# Reading a nanobody interface with alpha-ribazole phosphatase

How can one small protein suit a surface that mixes nonpolar side chains with acidic and basic ones? Nonpolar groups need a close fit, while charged and polar groups need partners to replace the water they lose. A site on bacterial alpha-ribazole phosphatase poses this problem for a nanobody binder. Every structure here is a prediction, and every binding outcome is inferred from those structures without measurement.

Target sequence: MARTLLLVRHACAAGDRRGRFVGRTDLPLSPEGLEQTHKLVPLIRALDPEVCYCSPLARARQTADILLRHLPLPVHIDDDLREIDFGQWECKTFEEVAVEDARAVEQWANFDHRFAFPGGESLGGFLARVRRIAKRLSDDPTSTVLVVTHGGMIRTMICHFLALRPRQYVLFDVAHAACAVIDLFDGRGVLKGLNLVSAEDR

Starting nanobody: QVQLVESGGGLVQAGGSLRLSCVVSGSGIRIYGTGWYRQAPGKQRELVAAITSRGRIDYVDSVKGRFTISKDNAKKTVYLQMNSLKPEDTADYFCNLLYSSGGIQEVWGQGTQVTVSS

In silico complex, binder last:
Amino acid sequence: MARTLLLVRHACAAGDRRGRFVGRTDLPLSPEGLEQTHKLVPLIRALDPEVCYCSPLARARQTADILLRHLPLPVHIDDDLREIDFGQWECKTFEEVAVEDARAVEQWANFDHRFAFPGGESLGGFLARVRRIAKRLSDDPTSTVLVVTHGGMIRTMICHFLALRPRQYVLFDVAHAACAVIDLFDGRGVLKGLNLVSAEDR
Amino acid sequence: QVQLVESGGGLVQAGGSLRLSCVVSGSGIRIYGTGWYRQAPGKQRELVAAITSRGRIDYVDSVKGRFTISKDNAKKTVYLQMNSLKPEDTADYFCNLLYSSGGIQEVWGQGTQVTVSS
């Protein structure tokens, strides 16, 4: 079944102001994001994926379209690959939310499963869909699987496959338009690379 | 450590042929792909041809129909057959390997010069 996962965070989105929560808000790629994605194409082609799973959000679909323009393979749009739904926190800064509701920020920082973003999803619900998509990816009949998704999803999937606790997602800084590589062995993962845009010359 | 050794470059007249070879040394590595790049004086290095571990092949448009990339897994060698050579093919040719040994890595050969005379 799947032996290698290529996890790509979509490139920079249009109208995304630094330091603001962007989850289900459906922003397309910025011109900078298009250029970032083009730089990633050679690495993805060299790793030669056989199938793609993609978030339905515009920024992810556009990233996948660029990566696969000259690499035809099946693409599965999967709703479970969406970013966290931040609800009322959407488009606010961390500072704005911290002033409005310090207790909520503490619960989120401690990854309390009961925490739910107001008007959004619970962390428990988010983890449930991470487990569902992780199983579908592992069970894919091809060897190398490309996944185009979001920062929160990738950080949490890394924790899932490495058998880390979900709150340890803070240990992984996931860059836009970059690739993480996980090799799978008997239901366990090994992180072979993080934030790759090109292989490093050693 | 992984090393690449290119050979087969030289001086050839326009319309002629050359075959470049790239021998991969090293064991215990997972190879994702190999390729040939070239760099003319004052120009950026560009992809010429690549072949992945699954056998998918890419060529830059300017060499399609003239160049053929192939590999011999038993000899750990990648070939570039260059036919109908033109003066604009004059460049240093570099072999490249994308592989995993502890992490995803890329290595380059030292290069072999190809000079195509009028």

Numbering is sequential along each chain, not by an antibody scheme. CDR1, CDR2 and CDR3 are the nanobody's binding loops. Each design edits the parent sequence, the best so far, and its edits are dropped unless it becomes the new parent.

## Design 1: Tyr32Met + Arg54Tyr + Arg56Tyr

Problem: What follows from methionine in CDR1 and two tyrosines in CDR2?

Solution: The design is predicted to bind far worse. In the parent, binder Tyr32 rests against target Leu47, binder Arg54 forms salt bridges with target Asp48 and Glu50, and binder Arg56 also pairs with Asp48. The variant has no reliable pose. Losing both positive charges beside an acidic loop is a likely cause, though the edits cannot be separated.

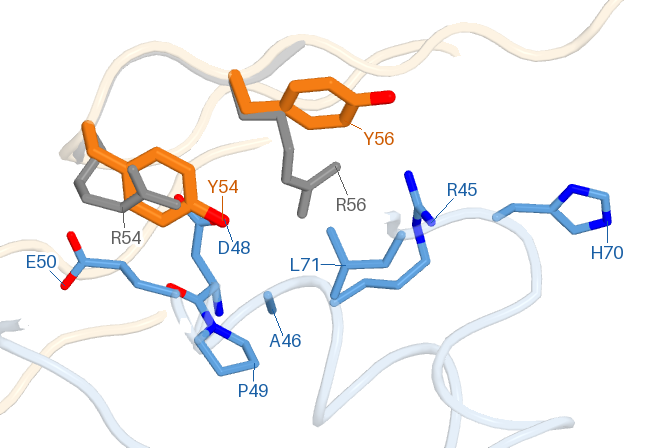
Arg54Tyr and Arg56Tyr overlaid on the parent's pose near target Asp48 and Glu50, with old side chains gray, new ones orange and target residues blue. Throughout, dashed lines are the polar contacts of just the one model drawn; only those that persist from model to model count as bonds in the text.

## Design 2: Ile104Leu

Problem: Can leucine stand in for its isomer in CDR3?

Solution: The swap is predicted to weaken binding. Binder Ile104 lies against target Val181 and Leu196. Leucine keeps Leu196, trades Val181 for Leu47 and adds a backbone hydrogen bond with target Lys192. Both are nonpolar, so branching that suits Val181 may be what matters.

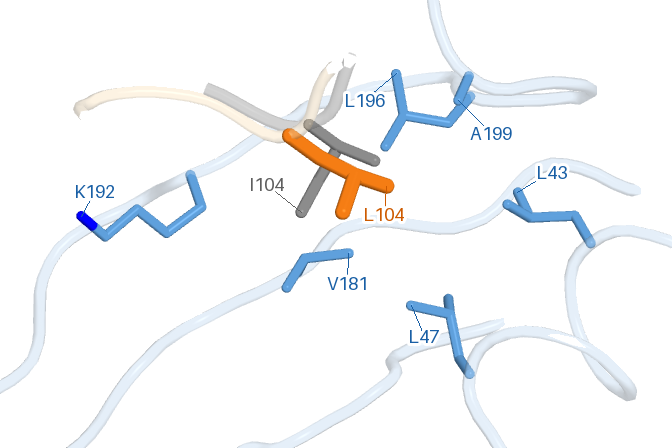
Ile104Leu with target Leu47, Val181, Lys192 and Leu196.

## Design 3: Ser100Pro + Gly103Ser

Problem: How does CDR3 respond to gaining a proline and losing a glycine?

Solution: The pair is predicted to be very damaging. Both original residues only graze target Lys192, yet the variant finds no dependable placement. Such faint contacts do not explain the loss, which may come from restricting the loop's backbone.

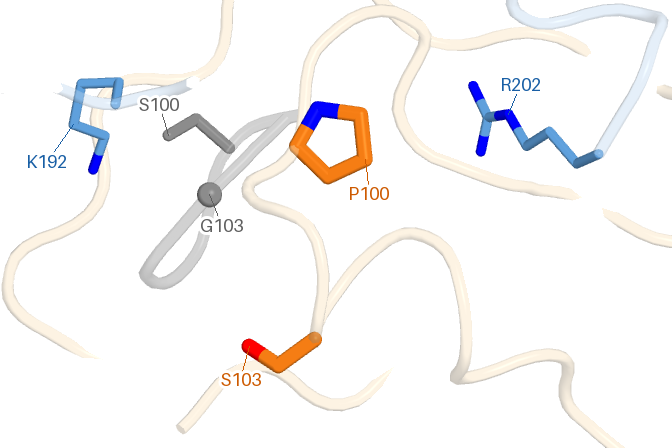
Ser100Pro and Gly103Ser near target Lys192 and Arg202.

## Design 4: Thr52Phe

Problem: What happens when an aromatic ring replaces this CDR2 threonine?

Solution: It is disfavored by the calculation. Binder Thr52 touches and hydrogen-bonds to target Asp48. Phenylalanine has no hydroxyl to offer and leans on target Ala46 instead. Binder Glu106 also loses its backbone bond to target Glu200. New contacts elsewhere apparently fail to compensate.

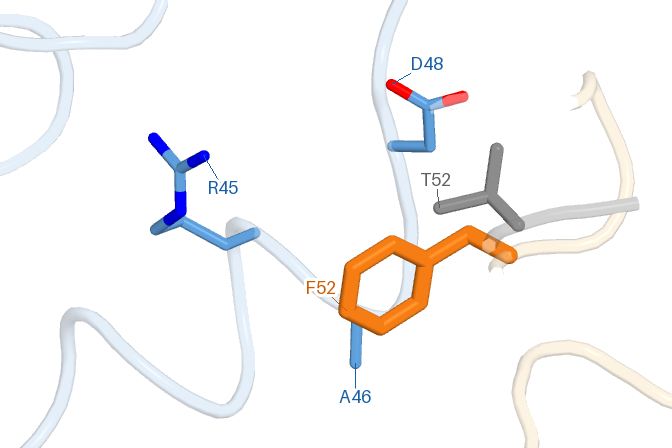
Thr52Phe beside target Arg45, Ala46 and Asp48.

## Design 5: Tyr32Trp + Leu98Val

Problem: What comes of a larger ring in CDR1 and a shorter side chain in CDR3?

Solution: This design is predicted to bind better and becomes the parent sequence. Binder Trp32 covers target Leu47, as tyrosine did. Position 98 moves from target Ala46 and Leu47 to Leu43 and Ala46. The pose shifts, bringing binder Tyr37 onto target Pro42 and pairing binder Arg45 with target Glu200, while binder Arg30 loses its bonds to target Thr4 and Asp183. The pair may fit the nonpolar helix face better, but neither edit is tested alone.

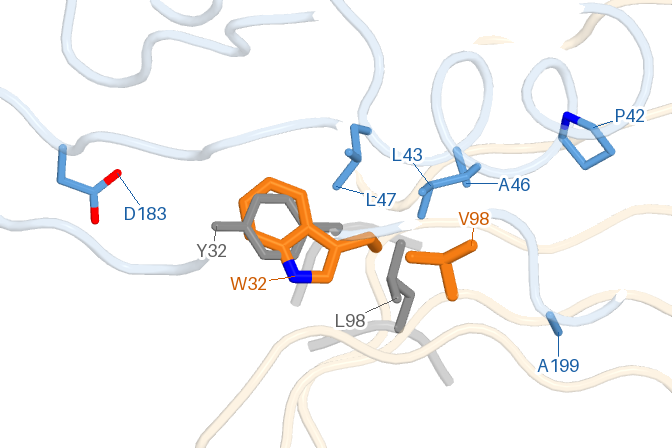
Tyr32Trp and Leu98Val with target Leu43, Ala46 and Leu47.

## Design 6: Gly33Asp + Arg54Phe

Problem: How do an acid in CDR1 and a phenylalanine in CDR2 fare?

Solution: Together they are predicted to be very harmful. Binder Gly33 only brushes target Ala46, but binder Arg54 bonds to target Asp48, Glu50 and Thr144. No credible pose remains. Removing a positive charge and adding a negative one plausibly both work against the target's acidic loop.

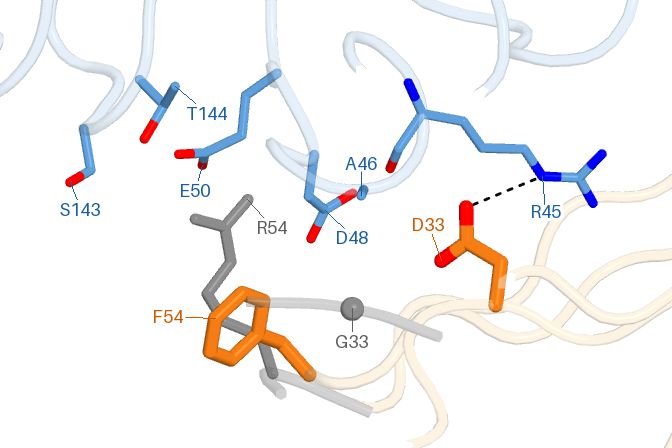
Gly33Asp and Arg54Phe near target Ala46, Asp48, Glu50 and Thr144.

## Design 7: Asn96Leu

Problem: What does exchanging an amide for a hydrocarbon do at the base of CDR3?

Solution: The edit is predicted to strengthen binding and joins the parent sequence. Binder Asn96 hardly reaches target Pro42, whereas leucine settles against it, a sensible match for proline's nonpolar ring. Binder Trp32 also gains target Thr4, and binder Val98 gains target Leu47. Better packing seems to outweigh the lost salt bridge between binder Arg45 and target Glu200.

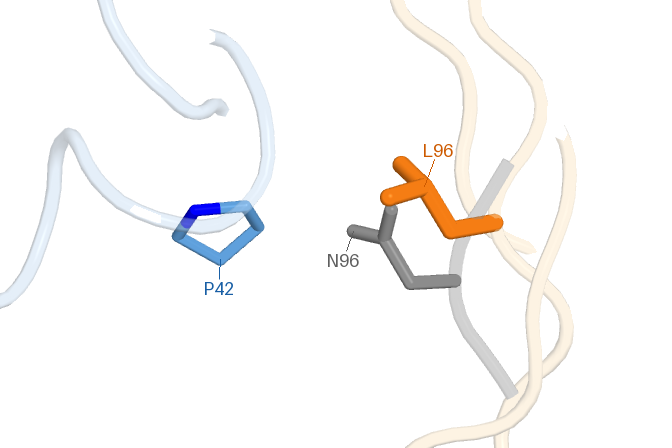
Asn96Leu beside target Pro42.

## Design 8: Gly33Thr + Val98Pro

Problem: What is the effect of threonine in CDR1 together with proline in CDR3?

Solution: The calculation strongly disfavors them. Binder Thr33 gains packing and a hydrogen bond at target Ala46. However, Pro98 holds no lasting contact where valine met target Leu43, Ala46 and Leu47. The pose moves, and binder Tyr37 and Leu96 leave target Pro42. The lost helix packing probably costs more than the new bond supplies.

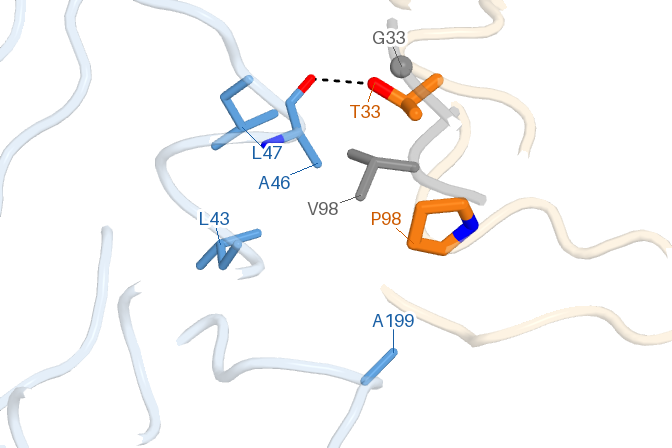
Gly33Thr and Val98Pro with target Leu43, Ala46 and Leu47.

## Design 9: Arg54Tyr

Problem: What does tyrosine do at this CDR2 position on its own?

Solution: It is predicted to weaken binding greatly. Binder Arg54 lies along target Asp48 and Glu50, bonding to both the carboxylate and the backbone of Asp48. With tyrosine, the complex cannot be placed with confidence. This single edit isolates position 54 and suggests that a neutral ring cannot replace arginine's charge and reach.

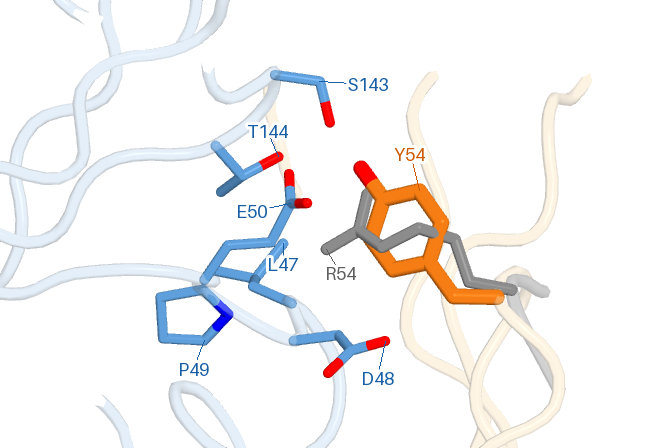
Arg54Tyr overlaid on the parent's pose near target Asp48 and Glu50.

## Design 10: Gly33Asn + Arg54Tyr + Ile104Val

Problem: What if that tyrosine comes with edits in both other loops?

Solution: The combination is predicted to bind much worse. Again no trustworthy pose emerges. In the parent, binder Gly33 skims target Ala46 and binder Ile104 meets target Val181 and Leu196. Arg54Tyr alone is enough for such a result, so this says little about its companions.

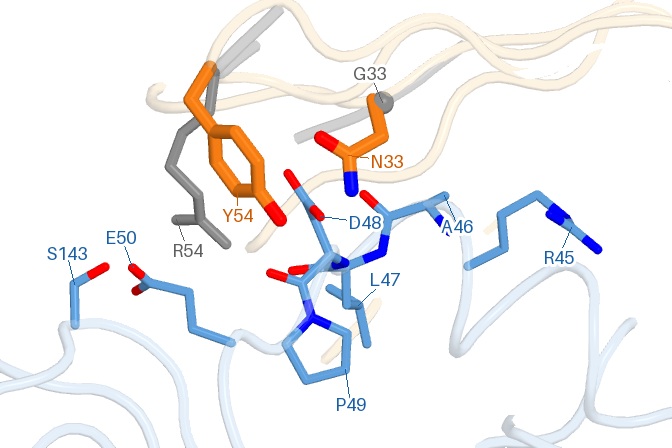
Gly33Asn and Arg54Tyr overlaid on the parent's pose near target Ala46, Asp48 and Glu50.

## Design 11: Leu96Arg + Gly102Ser

Problem: How does CDR3 take an added positive charge and a serine?

Solution: These edits are predicted to be harmful. Binder Arg96 only grazes target Pro42, where leucine sat snugly, and binder Tyr37 loses Pro42 too. The backbone hydrogen bond to target Lys192 passes from binder position 102 to Ser101. Since that bond is replaced, a charge facing the nonpolar helix is the likelier culprit.

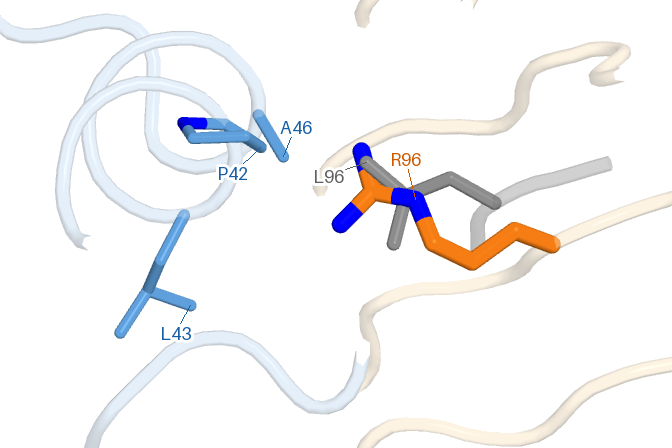
Leu96Arg near target Pro42, Leu43 and Ala46.

## Design 12: Val98Phe + Gly102Phe

Problem: What do two phenylalanines do in CDR3?

Solution: They are predicted to be severely damaging. Binder Phe98 keeps target Ala46 but loses Leu43 and Leu47, while Phe102 gives up glycine's backbone bond to target Lys192. The pose shifts, and binder Tyr37 leaves target Pro42. The rings may be too bulky for these positions.

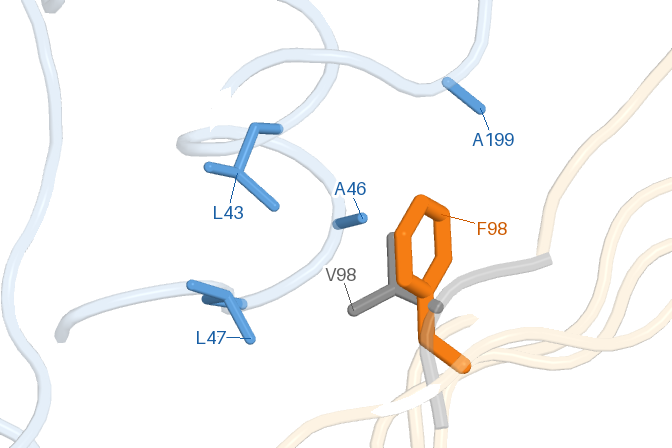
Val98Phe with target Leu43, Ala46 and Leu47.

## Design 13: Gly33Asn + Arg54His

Problem: What results from asparagine in CDR1 and histidine in CDR2?

Solution: Binding is predicted to be far weaker. The model finds no convincing pose to replace the one in which binder Arg54 pairs with target Asp48 and Gly33 skims target Ala46. Histidine is shorter than arginine and mostly uncharged at neutral pH, which fits the earlier results, though Asn33 may contribute.

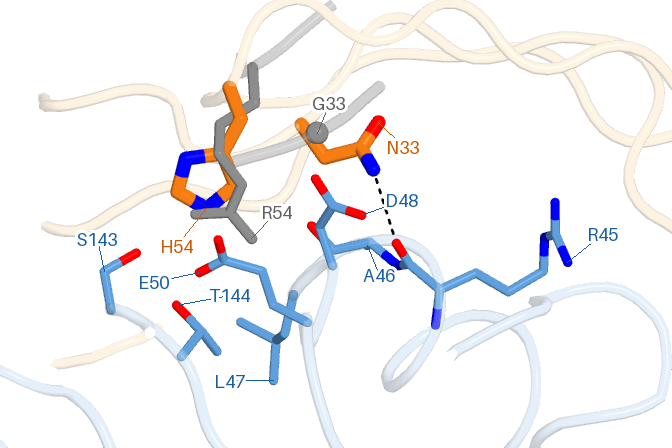
Gly33Asn and Arg54His overlaid on the parent's pose near target Ala46, Asp48 and Glu50.

## Design 14: Trp32Leu + Val98Ile + Glu106His

Problem: How do two aliphatic swaps and a histidine fare across CDR1 and CDR3?

Solution: The set is strongly disfavored by the calculation. Binder Trp32 spans target Thr4 and Leu47, but leucine merely brushes Ala46. Binder Ile98 also lets go of Leu47. Binder His106 bonds to the backbone of target Val197, replacing glutamate's bonds to Ser198 and Ala199. Reduced cover on target Leu47 is a plausible cause, although no edit is isolated.

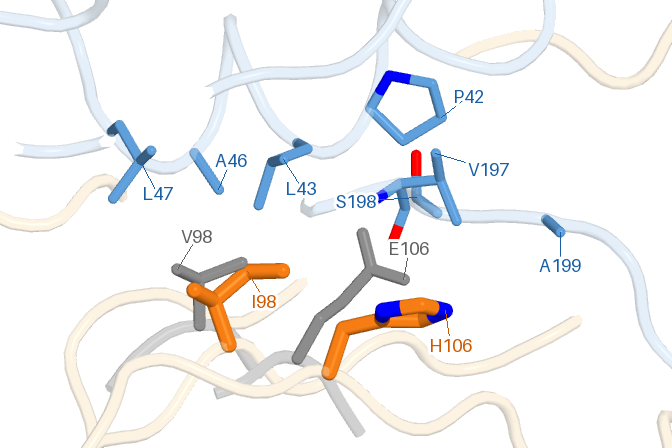
Val98Ile and Glu106His with target Leu43, Ala46, Val197 and Ser198.

## Design 15: Thr52Asn

Problem: Can another small polar residue take this CDR2 position?

Solution: Asparagine is predicted to bind worse here. It touches target Arg45 and Asp48 but lacks threonine's hydrogen bond to Asp48. Binder Trp32 also loses target Thr4, and binder Val98 loses target Leu47. Phenylalanine misses the same bond, suggesting that the placement of threonine's hydroxyl matters more than polarity alone.

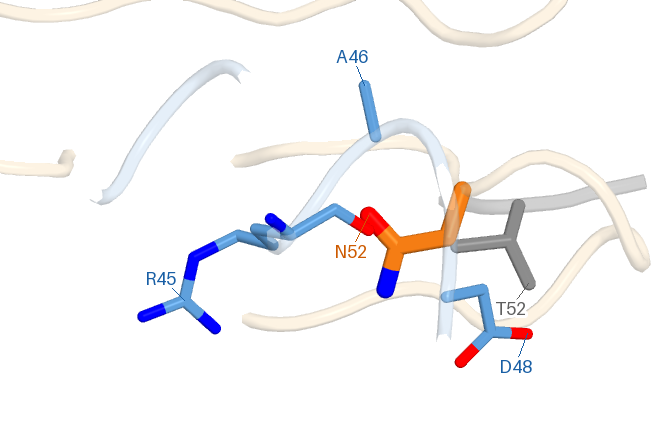
Thr52Asn beside target Arg45, Ala46 and Asp48.

## Design 16: Arg54Thr + Gly103Ser

Problem: What happens with small hydroxyl side chains in CDR2 and CDR3?

Solution: The pair is predicted to weaken binding sharply. Binder Thr54 hydrogen-bonds to target Asp48, but the salt bridge and the contact with Glu50 are gone. Binder Ser103, like glycine, only skims target Lys192. A neutral hydrogen bond seems a poor substitute for arginine, though a cost from serine cannot be excluded.

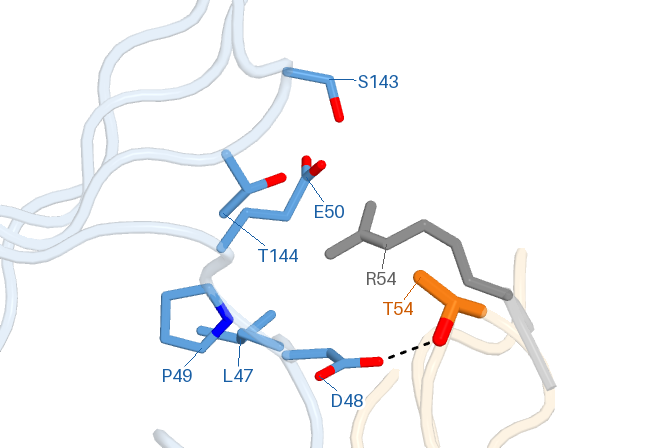
Arg54Thr near target Asp48 and Glu50.

## Design 17: Gly33Gln + Gly103Phe + Glu106Gln

Problem: What follows from replacing glycines in CDR1 and CDR3 and neutralizing a CDR3 acid?

Solution: The trio is predicted to be advantageous and is kept. Where the glycines made only glancing contact, binder Gln33 rests on target Ala46 and binder Phe103 lies against target Leu191 and Lys192. Binder Gln106 gives up glutamate's bond to target Ser198 but bonds to the backbones of Val197 and Ala199. Unlike glutamate, its amide can donate hydrogen bonds, and it brings no negative charge near target Glu200 and Asp201.

The binder's Arg45, Leu96 and Trp108 gain contacts along this tail, while its Tyr37 leaves target Pro42. The edits share the credit.

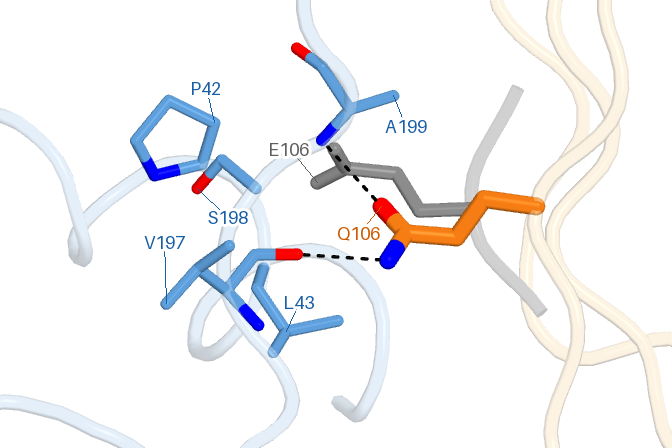
Glu106Gln with target Val197, Ser198 and Ala199.

## What the predictions favor at this site

Design 17 is the best overall, carrying Tyr32Trp + Gly33Gln + Asn96Leu + Leu98Val + Gly103Phe + Glu106Gln. It is predicted to bind far better than the start, with a confidently modelled interface.

Final nanobody: QVQLVESGGGLVQAGGSLRLSCVVSGSGIRIWQTGWYRQAPGKQRELVAAITSRGRIDYVDSVKGRFTISKDNAKKTVYLQMNSLKPEDTADYFCLLVYSSGFIQQVWGQGTQVTVSS

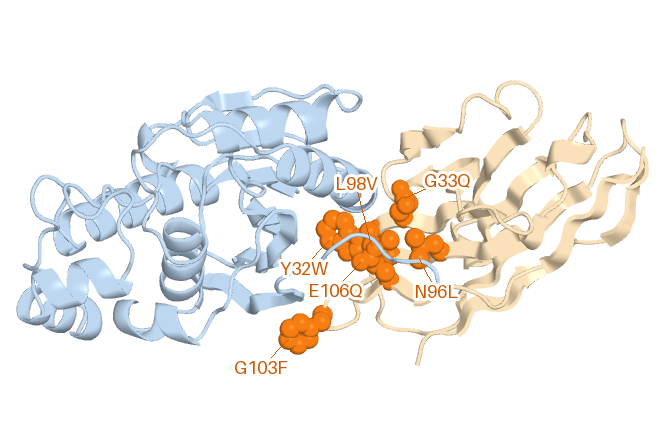
The final complex, with the target pale blue, the binder pale orange and side chains that differ from the start as orange spheres.

At the target's acidic loop, the predictions favor keeping binder Arg54 against Asp48 and Glu50, with binder Thr52 hydrogen-bonding to Asp48. Binder Arg56 also pairs with Asp48, and binder Asp58 with target Arg45, though neither is tested alone.

On the target helix, they favor binder Trp32 over Leu47, with Gln33 and a compact Val98 against Ala46. Binder position 96 prefers leucine, which meets target Pro42 at first and Ala199 in the final design.

Along the target's strands and tail, they favor binder Ile104 against Val181 and Leu196, Gly102 with its backbone bond to Lys192, Phe103 beside Leu191, and a neutral Gln106 bonding to the backbone. Support for positions 32, 33, 98, 102, 103 and 106 comes only from combined edits.

The predictions argue most consistently against replacing binder Arg54. They also disfavor phenylalanine or asparagine at 52, leucine at 104, and combinations that put arginine at 96, proline or phenylalanine at 98, or proline at 100.